The target is a conserved virulence factor B first S1 domain-containing protein from Bacteroidota.

Target sequence: MEIGKTNRLKAARTTEFGFFLVDEEGNEVLLPNAYVSEELKLDDEIDVFIYRDSENRIVATTLKPYVELEEFAYLKVNQVNKFGAFLDWGLLKDLMVPFSEQNERMEEGNSYVIFMFMDESS

Starting antibody Fv, with VH and VL each numbered sequentially: VH: QVQLQQSGAEVKKPGESLKISCKGSGYSFTEFFIGWVRQMPGKGLEWMGIIVLERSKTRYSPSFQGQVTISADKSISTAYMQWSSLKASDTAMYYCARVGVISWSKNVIIIDGAFDIWGQGTMVTVSS VL: DIQMTQSPSTLSASVGDRVTITCRASQSKDIELAWYQQKPGKAPKLLIYQTSKLASGVPSRFSGSESGTEFTLTISSLQPDDFATYYCQQYTVIPWTFGQGTKLEIK

Predicted starting complex, target first:
């Protein structure tokens, strides 16, 4: 499975937290209950976006972000707080850009051209 | 002291290959992007494409897709544009330019898209 | 693709004049825009980025603004050094695109 992209995965098992989806190599990812439709059954194949959450865990969503890995997009800053700027990329939680990583301060309400990538140093 | 230094002028015949260079100095080369701009004699500016240096990811204007190859050698802070078979209509000034970057984060680069630093240009003349 | 249409193609003006150059986007979308100045035989120079922000070292007589799909570069009091060709560029949507240019000439 490819983190930062849409993947087609199979629903392998259920838990109290949602469905675990599996790729052809046996790697698993959680699709949380918030995204599980009433029609989803074991062995169904579904398209999900795979990303790292704020706790650095790999999770799946059925929501479609405005940008995937290695794409450009134009994203709005929803808020700025003491930690950084928070960009609306179409998911439930915003994409955070810390102050320590900004050459110029990003402003709340402004939109910016971005390029999405995966830092391989993890 | 930040600059882009381009290779010298070229005089070529139709059908010949060519690779021109753009060397960055005075800054962290791979933390920015390099774009390429064509200017035909007496004409305006045309965006040809861009390379995201850290990831070696390229995007081309549809007008230039399949016509040129944009590449880079990060170890020597140099971007390239290459033609496999030049045409007389390729006669032009070719600029490389740096794309401004507002921020780097773990998963995203925030750019302003503006070309803040330009190379001096490489004149390419293709005539039979 | 977003096309940028510049007007006028050529503008004659005198030192001290207030001049405006316009770019119009082909689509009604949020657009990030840059303005460049180019003198004969020289590389372009960035004047304005993010539609209205002045690039480093650019005199305050230059300003950028927008209204709908129209973007304007204004020179409040033209100086001799300002006679050049001006280009707008959108960089919100790939492919990025330039306007065709406006040549500002001495009257």
């Amino acid at each position: 499975m490819e983190i930062g992209k849409t993947n087609r995965l199979k629903a392998a098992r259920t838990t109290e937290f949602g469905f675990f989806l599996v790729d052809e190599e046996g790697n698993e990812v959680l699709l949380p209950n918030a995204y599980v439709s009433e029609e989803l059954k074991l062995d169904d194949e579904i398209d999900v976006f795979i990303y790292r959450d704020s706790e650095n865990r790999i999770v799946a969503t059925t929501l479609k972000p405005y940008v995937e890995l290695e794409e450009f997009a134009y994203l709005k800053v929803n808020q700025v707080n003491k930690f950084g700027a928070f960009l609306d990329w179409g998911l439930l939680k915003d994409l955070m850009v810390p102050f320590s990583e900004q050459n110029e301060r990003m402003e709340e309400g402004n939109s910016y051209v971005i390029f999405m990538f995966m830092d391989e140093s993890s | 002291q930040v600059q882009l230094q381009q290779s010298g002028a070229e005089v070529k015949k139709p059908g010949e290959s060519l690779k021109i260079s753009c060397k960055g100095s005075g800054y962290s080369f791979t933390e920015f992007f390099i774009g390429w701009v064509r200017q035909m004699p007496g004409k305006g500016l045309e965006w040809m494409g861009i390379i995201v240096l850290e990831r070696s990811k390229t995007r081309y204007s549809p007008s230039f897709q399949g016509q040129v190859t944009i590449s880079a050698d990060k170890s020597i802070s140099t971007a390239y544009m290459q033609w496999s078979s030049l045409k007389a209509s390729d006669t032009a000034m070719y600029y490389c330019a740096r794309v401004g970057v507002i921020s780097w984060s773990k998963n995203v680069i925030i750019i302003d898209g503006a070309f803040d630093i330009w190379g001096q240009g490489t004149m390419v003349t293709v005539s039979s | 693709d977003i096309q940028m249409t510049q007007s006028p193609s050529t503008l004659s003006a005198s030192v001290g004049d207030r001049v405006t150059i316009t770019c119009r986007a082909s689509q009604s979308k949020d657009i990030e825009l840059a303005w460049y100045q180019q003198k004969p035989g020289k590389a372009p120079k960035l004047l304005i980025y993010q539609t209205s922000k002045l690039a480093s070292g650019v005199p305050s007589r230059f300003s950028g603004s927008e209204s709908g799909t129209e973007f304007t570069l204004t020179i409040s009091s033209l100086q001799p050094d300002d006679f050049a060709t001006y280009y707008c560029q959108q960089y919100t949507v790939i492919p990025w695109t330039f306007g065709q240019g406006t040549k500002l000439e001495i009257k």

All structures and binding outcomes here are computed predictions, not measurements.

## Variant 1: VH position 33

VH Phe33Asp replaces a CDR-H1 ring that rests against target Phe72 and Phe115. Predicted affinity decreases sharply, and the starting design is kept. No reliable bound structure emerges, plausibly because a short, charged side chain is a poor partner for two aromatic rings.

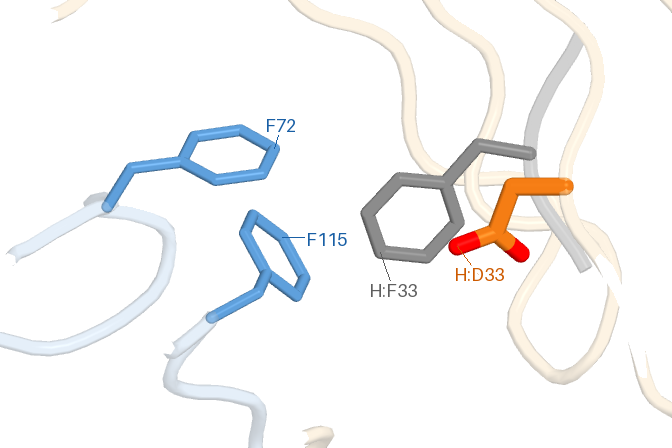
VH Phe33Asp is shown with the old side chain in gray, the new one in orange and target Phe72 and Phe115 in blue. In every panel, a dashed line is a polar contact in that particular model; the text follows the consensus of the predictions, so the two can differ.

## Variant 2: VH position 57

VH Lys57Val changes a CDR-H2 residue lying against target Glu70 and Phe115. The modelled interaction gets stronger, making this the best design so far. Valine keeps both contacts. The lysine forms no salt bridge with Glu70, so a compact hydrophobic group may supply the same packing without the cost of restraining a long, charged chain.

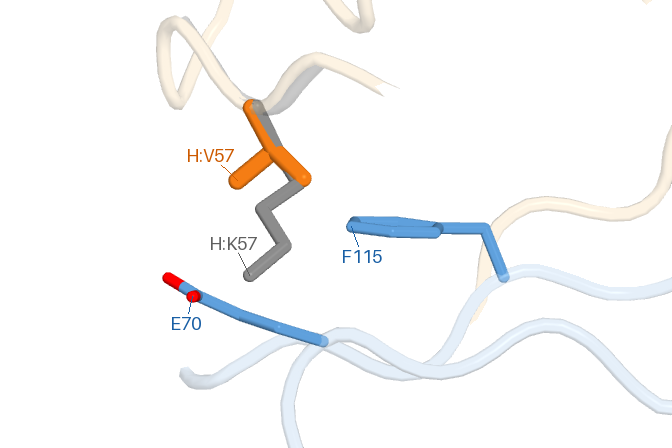
VH Lys57Val is shown beside target Glu70 and Phe115.

## Variant 3: VH positions 102, 105 and 110

VH Ile102Val + Ser105Arg + Ile110Phe alters CDR-H3. Ile102 hydrogen-bonds to the backbone of target Asn103 and contacts Glu104 and Tyr112, while Ser105 only grazes the surface. Ile110 sits among target Val97, Met106, Tyr112 and Ile114.

The combination is predicted to be severely damaging and is dropped. The antibody cannot be placed with confidence. Phenylalanine may overfill the hydrophobic site, but the other mutations could also be responsible.

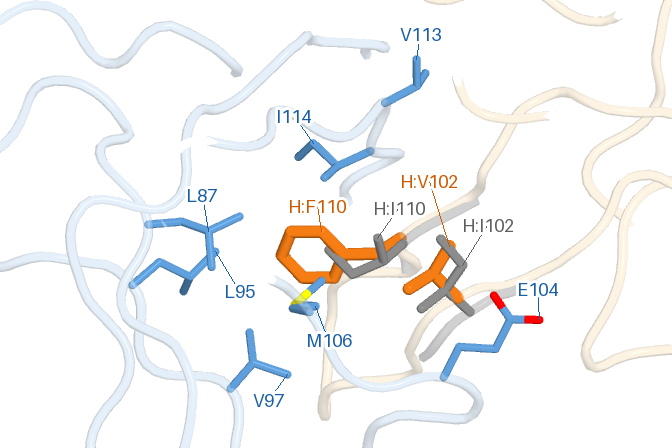
VH Ile102Val + Ile110Phe appears with target residues including Val97, Glu104, Met106 and Ile114.

## Variant 4: VH positions 102, 107 and 111

In VH Ile102Leu + Asn107Arg + Ile111Leu, the first mutation revisits the contact with target Glu104 and Tyr112. Asn107 bonds to the backbone of target Phe117, and Ile111 touches target Phe72 and Val113, pairing backbones with the latter.

Predicted affinity increases, and all three mutations are carried forward. Arg107 keeps a backbone bond to target Phe117, lies along Leu95 and reaches the backbones of Arg52 and Asp53. The leucines preserve most earlier contacts, although VL Lys53 loses a salt bridge to target Glu104. Arginine's reach may contribute, but its effect is not isolated.

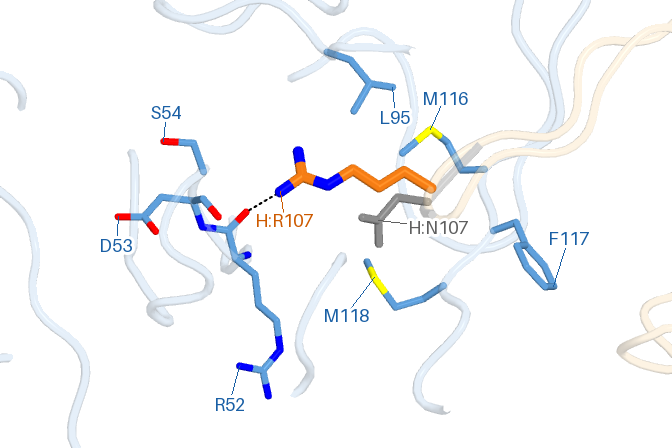
VH Asn107Arg is shown with target residues including Arg52, Asp53, Leu95 and Phe117.

## Variant 5: VH positions 103 and 110

VH Ser103Ala + Ile110Val trims two CDR-H3 side chains. Ser103 touches target Gln102 and bonds to the Asn103 backbone, while Ile110 meets target Met106, Tyr112 and Ile114.

The pair is expected to help and joins the best design so far. Both residues keep their packing partners. The serine's hydrogen bond disappears, but VH Val101 gains one to target Asn103 and VH Leu102 reaches target Met106. Smaller side chains may let the loop settle more comfortably, even though VH Asp112 now approaches the like charge of target Glu104.

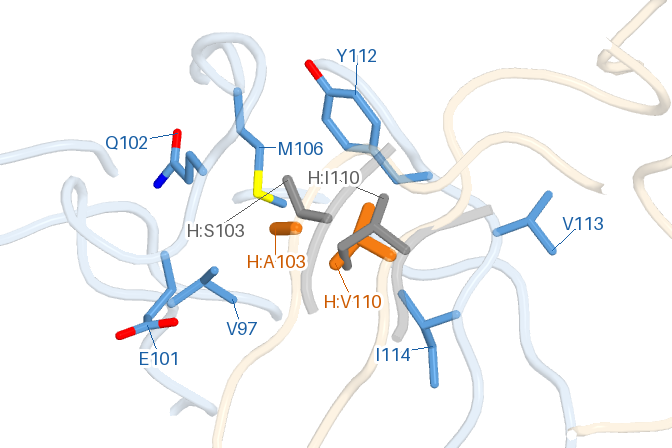
VH Ser103Ala + Ile110Val appears with target residues including Gln102, Met106, Tyr112 and Ile114.

## Variant 6: VH positions 33 and 50, VL position 30

This variant combines VH Phe33Tyr + Ile50Met with VL Asp30Glu. Phe33 contacts target Phe72 and Phe115, Ile50 in CDR-H2 has no consistent target partner, and Asp30 in CDR-L1 touches target Tyr74.

The modelled interaction gets much weaker, so the variant is discarded. These contacts persist and Met50 adds one with target Phe72, leaving the loss unexplained. Burying the tyrosine hydroxyl is one possible cost.

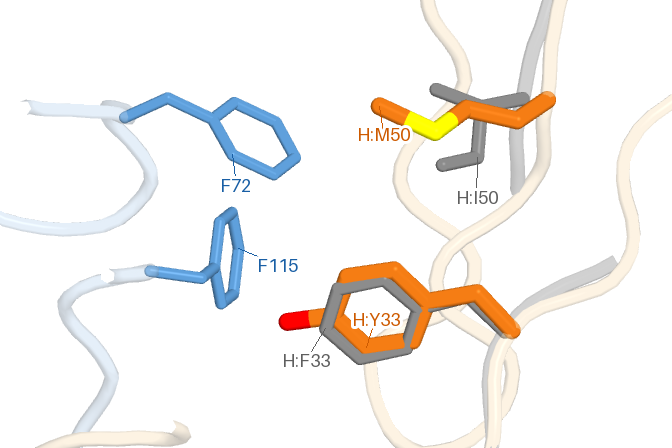
VH Phe33Tyr + Ile50Met is shown beside target Phe72 and Phe115.

## Variant 7: VH positions 102, 105 and 110

VH Leu102Phe + Ser105Thr + Val110Ser returns to CDR-H3. Leu102 and Val110 share target Met106 and Tyr112 as partners, while Ser105 makes only glancing contact.

Predicted affinity decreases steeply, and none of the mutations is retained. Phe102 additionally touches target Arg105, and Thr105 meets target Val97 and Glu101, but Ser110 scarcely reaches its hydrophobic neighbours. VH Arg107 also loses its bond to target Arg52. An underfilled site at VH 110 is a plausible contributor.

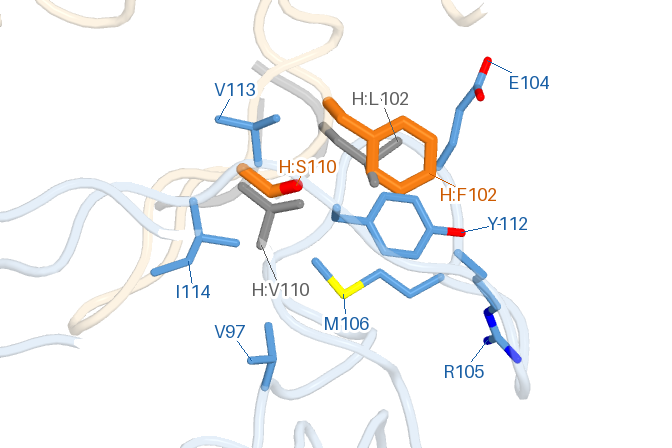
VH Leu102Phe + Val110Ser appears with target residues including Arg105, Met106, Tyr112 and Ile114.

## Variant 8: VH position 103, VL positions 30 and 92

VH Ala103Pro accompanies VL Asp30Phe + Thr92Ile. Ala103 touches target Gln102, while Asp30 and the CDR-L3 residue Thr92 rest on target Tyr74.

The set is expected to hurt greatly and is rejected. Both VL positions still touch Tyr74, and Ile92 adds target Val113. Pro103 shifts onto target Asn103, which loses its hydrogen bonds to the backbones of VH Val101 and Leu102. Proline's rigid ring may distort this stretch, although the VL mutations could share the blame.

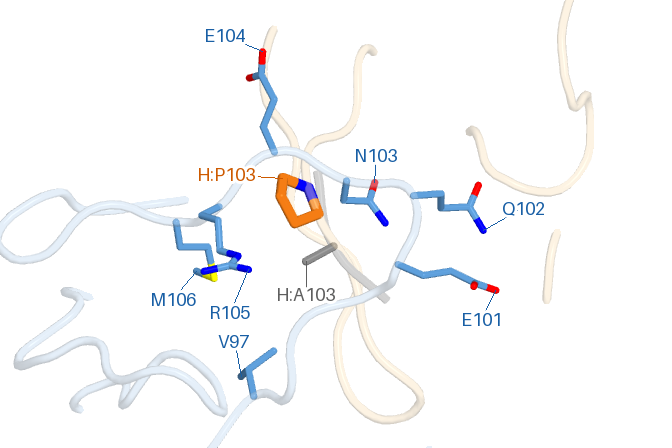
VH Ala103Pro is shown with target Val97 and Glu101 through Met106.

## Variant 9: VH position 105

VH Ser105Val changes a residue that only brushes target Met96, Pro98, Glu101 and Phe117. It is predicted to be damaging, so serine stays. Valine presses against target Val97 and Glu101, and VH Trp104 loses its backbone bond to Glu101. The branched side chain appears to gain packing by displacing its neighbour.

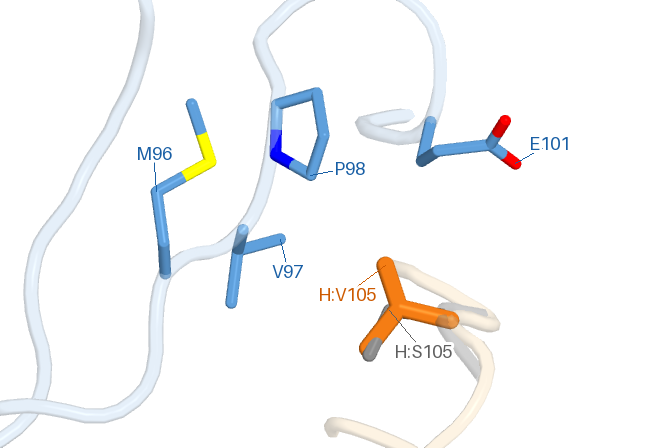
VH Ser105Val is shown beside target Met96, Val97, Pro98 and Glu101.

## Variant 10: VH positions 52, 101 and 105

VH Val52Ile + Val101Ile + Ser105Ala spans CDR-H2 and CDR-H3. Val52 touches target Phe115, the Val101 backbone bonds to target Asn103, and Ser105 is loosely engaged.

Predicted affinity is essentially unchanged, and the best design so far stands. Ile52 adds target Phe72, Ile101 keeps the bond, and Ala105 touches target Val97. Alanine may be small enough to spare VH Trp104, but the added contacts bring no net benefit.

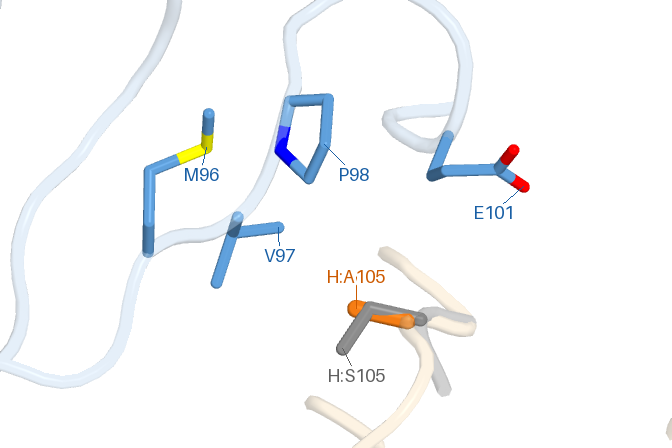
VH Ser105Ala appears with target Met96, Val97, Pro98 and Glu101.

## Variant 11: VH positions 52, 109 and 110

VH Val52Ser + Ile109Val + Val110Ile shrinks two residues that contact target Phe115 and restores isoleucine beside target Met106, Tyr112 and Ile114.

The modelled interaction gets weaker, and the variant is set aside. Ser52 hardly reaches target Phe115, and Val109 keeps its backbone bond to that residue but no longer packs against it. Ile110 retains its partners, while VH Leu102 loses target Met106. Both poorer coverage of Phe115 and the reversion may matter.

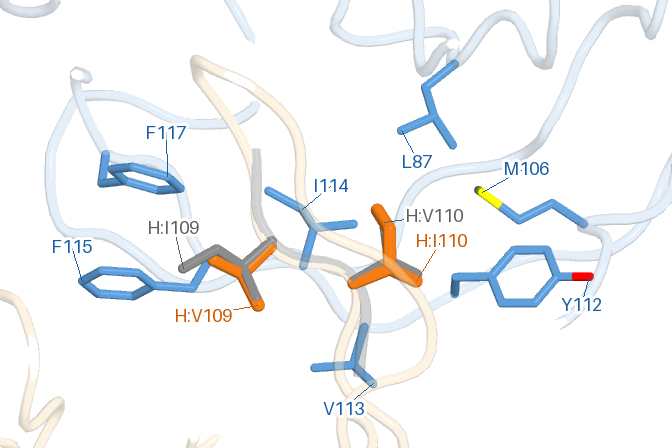
VH Ile109Val + Val110Ile is shown with target residues including Met106, Tyr112, Phe115 and Phe117.

## Variant 12: VL positions 32, 49 and 92

VL Glu32Asp + Tyr49Trp + Thr92Ala centres on target Tyr74, which hydrogen-bonds to Glu32 in CDR-L1 and touches Thr92. Framework Tyr49 skims target Glu104.

The set is predicted to be tolerated, with no clear gain, and is not adopted. Asp32 adds a backbone hydrogen bond to Tyr74, Ala92 still touches it, and Trp49 remains peripheral. Shorter side chains seem sufficient around this tyrosine.

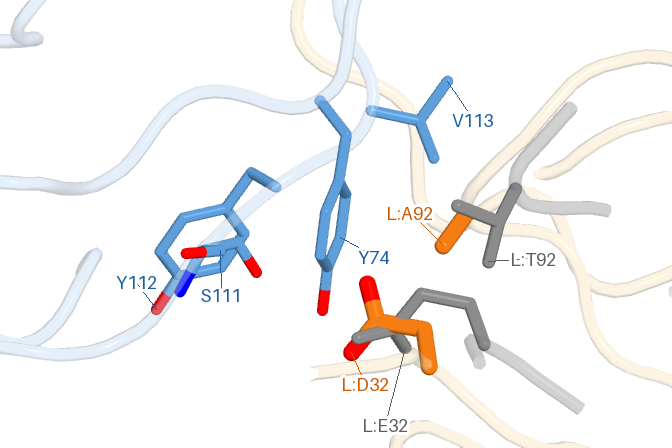
VL Glu32Asp + Thr92Ala appears with target Tyr74, Ser111, Tyr112 and Val113.

## Variant 13: VH positions 52, 59 and 107

VH Val52Phe + Arg59Lys + Arg107Ile changes two loops. In CDR-H2, Val52 touches target Phe115, while Arg59 contacts target Phe72 and the Glu70 backbone. Arg107 engages target Arg52, Leu95 and Phe117.

The modelled interaction stays about as strong, and the mutations are not kept. Phe52 adds target Phe117, while Lys59 loses target Phe72. Ile107 gives up target Arg52 but still touches Leu95 and pairs backbones with Phe117 and Met118. Gains and losses may cancel, suggesting that arginine is not essential at VH 107.

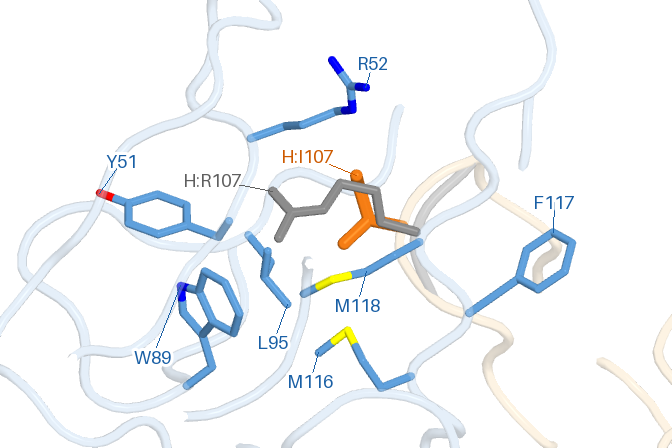
VH Arg107Ile is shown with target residues including Arg52, Leu95, Phe117 and Met118.

## Variant 14: VH positions 33, 102 and 111

VH Phe33Asp + Leu102Ile + Leu111Ile removes the ring facing target Phe72 and Phe115 and restores two isoleucines. Leu102 rests on target Glu104, Met106 and Tyr112, and Leu111 on target Phe72 and Val113.

Predicted affinity decreases, and the variant is dropped. Asp33 makes no lasting contact, Ile102 loses target Met106, and Ile111 keeps its partners. The missing ring is the likely main cause, given variant 1, though the contacts do not explain why the penalty is milder here.

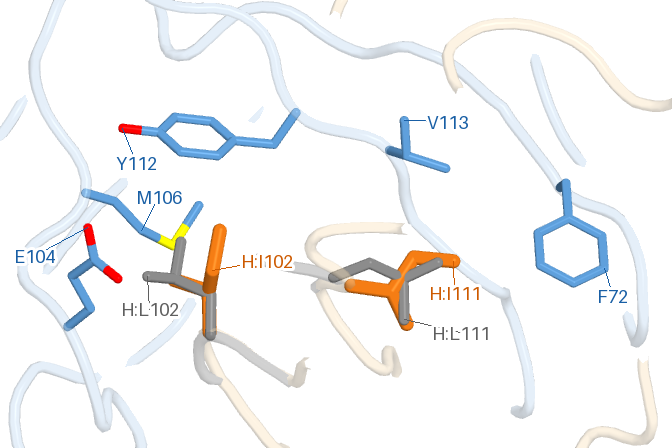
VH Leu102Ile + Leu111Ile appears with target Phe72, Glu104, Met106, Tyr112 and Val113.

## The resulting design

The best design overall is variant 5, carrying VH Lys57Val + Ile102Leu + Ser103Ala + Asn107Arg + Ile110Val + Ile111Leu. Its predicted binding is far stronger than that of the starting design, and its interface is modelled with confidence.

Final sequence: VH: QVQLQQSGAEVKKPGESLKISCKGSGYSFTEFFIGWVRQMPGKGLEWMGIIVLERSVTRYSPSFQGQVTISADKSISTAYMQWSSLKASDTAMYYCARVGVLAWSKRVIVLDGAFDIWGQGTMVTVSS VL: DIQMTQSPSTLSASVGDRVTITCRASQSKDIELAWYQQKPGKAPKLLIYQTSKLASGVPSRFSGSESGTEFTLTISSLQPDDFATYYCQQYTVIPWTFGQGTKLEIK

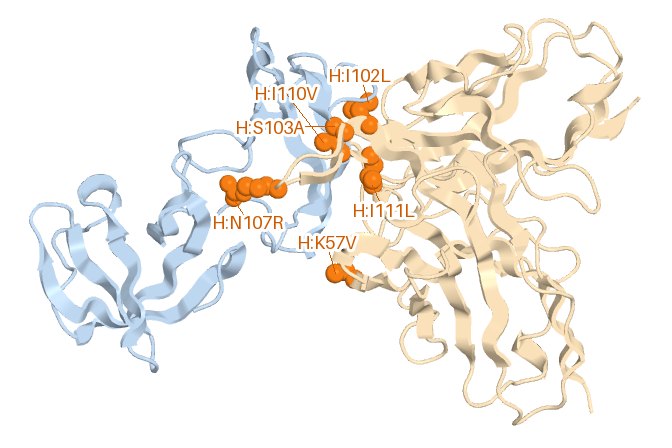
The final complex is shown with the target in pale blue, the antibody in pale orange and the mutated side chains as orange spheres.

## What the predictions favor

The predictions favor a CDR-H3 whose backbone pairs with the target: VH 107, 109 and 111 with target Phe117, Phe115 and Val113, and VH 102 and 104 with target Asn103 and Glu101. The preferred loop has leucine at VH 102 and 111, alanine at 103, serine or alanine at 105, and valine at 110. Arginine and isoleucine both appear workable at VH 107.

Target Phe72 and Phe115 call for hydrophobic cover, supplied by VH Phe33, Val57, Ile109 and a nonpolar residue at 52. Target Tyr74 is held by VL 30, 32 and 92, with either acidic residue serving at 32.

The clearest mutations to avoid are VH Phe33Asp and Ser105Val, each predicted to hurt on its own. Tyrosine at VH 33, serine at 52, proline at 103, and phenylalanine or serine at 110 are also suspect, though that evidence comes only from combinations.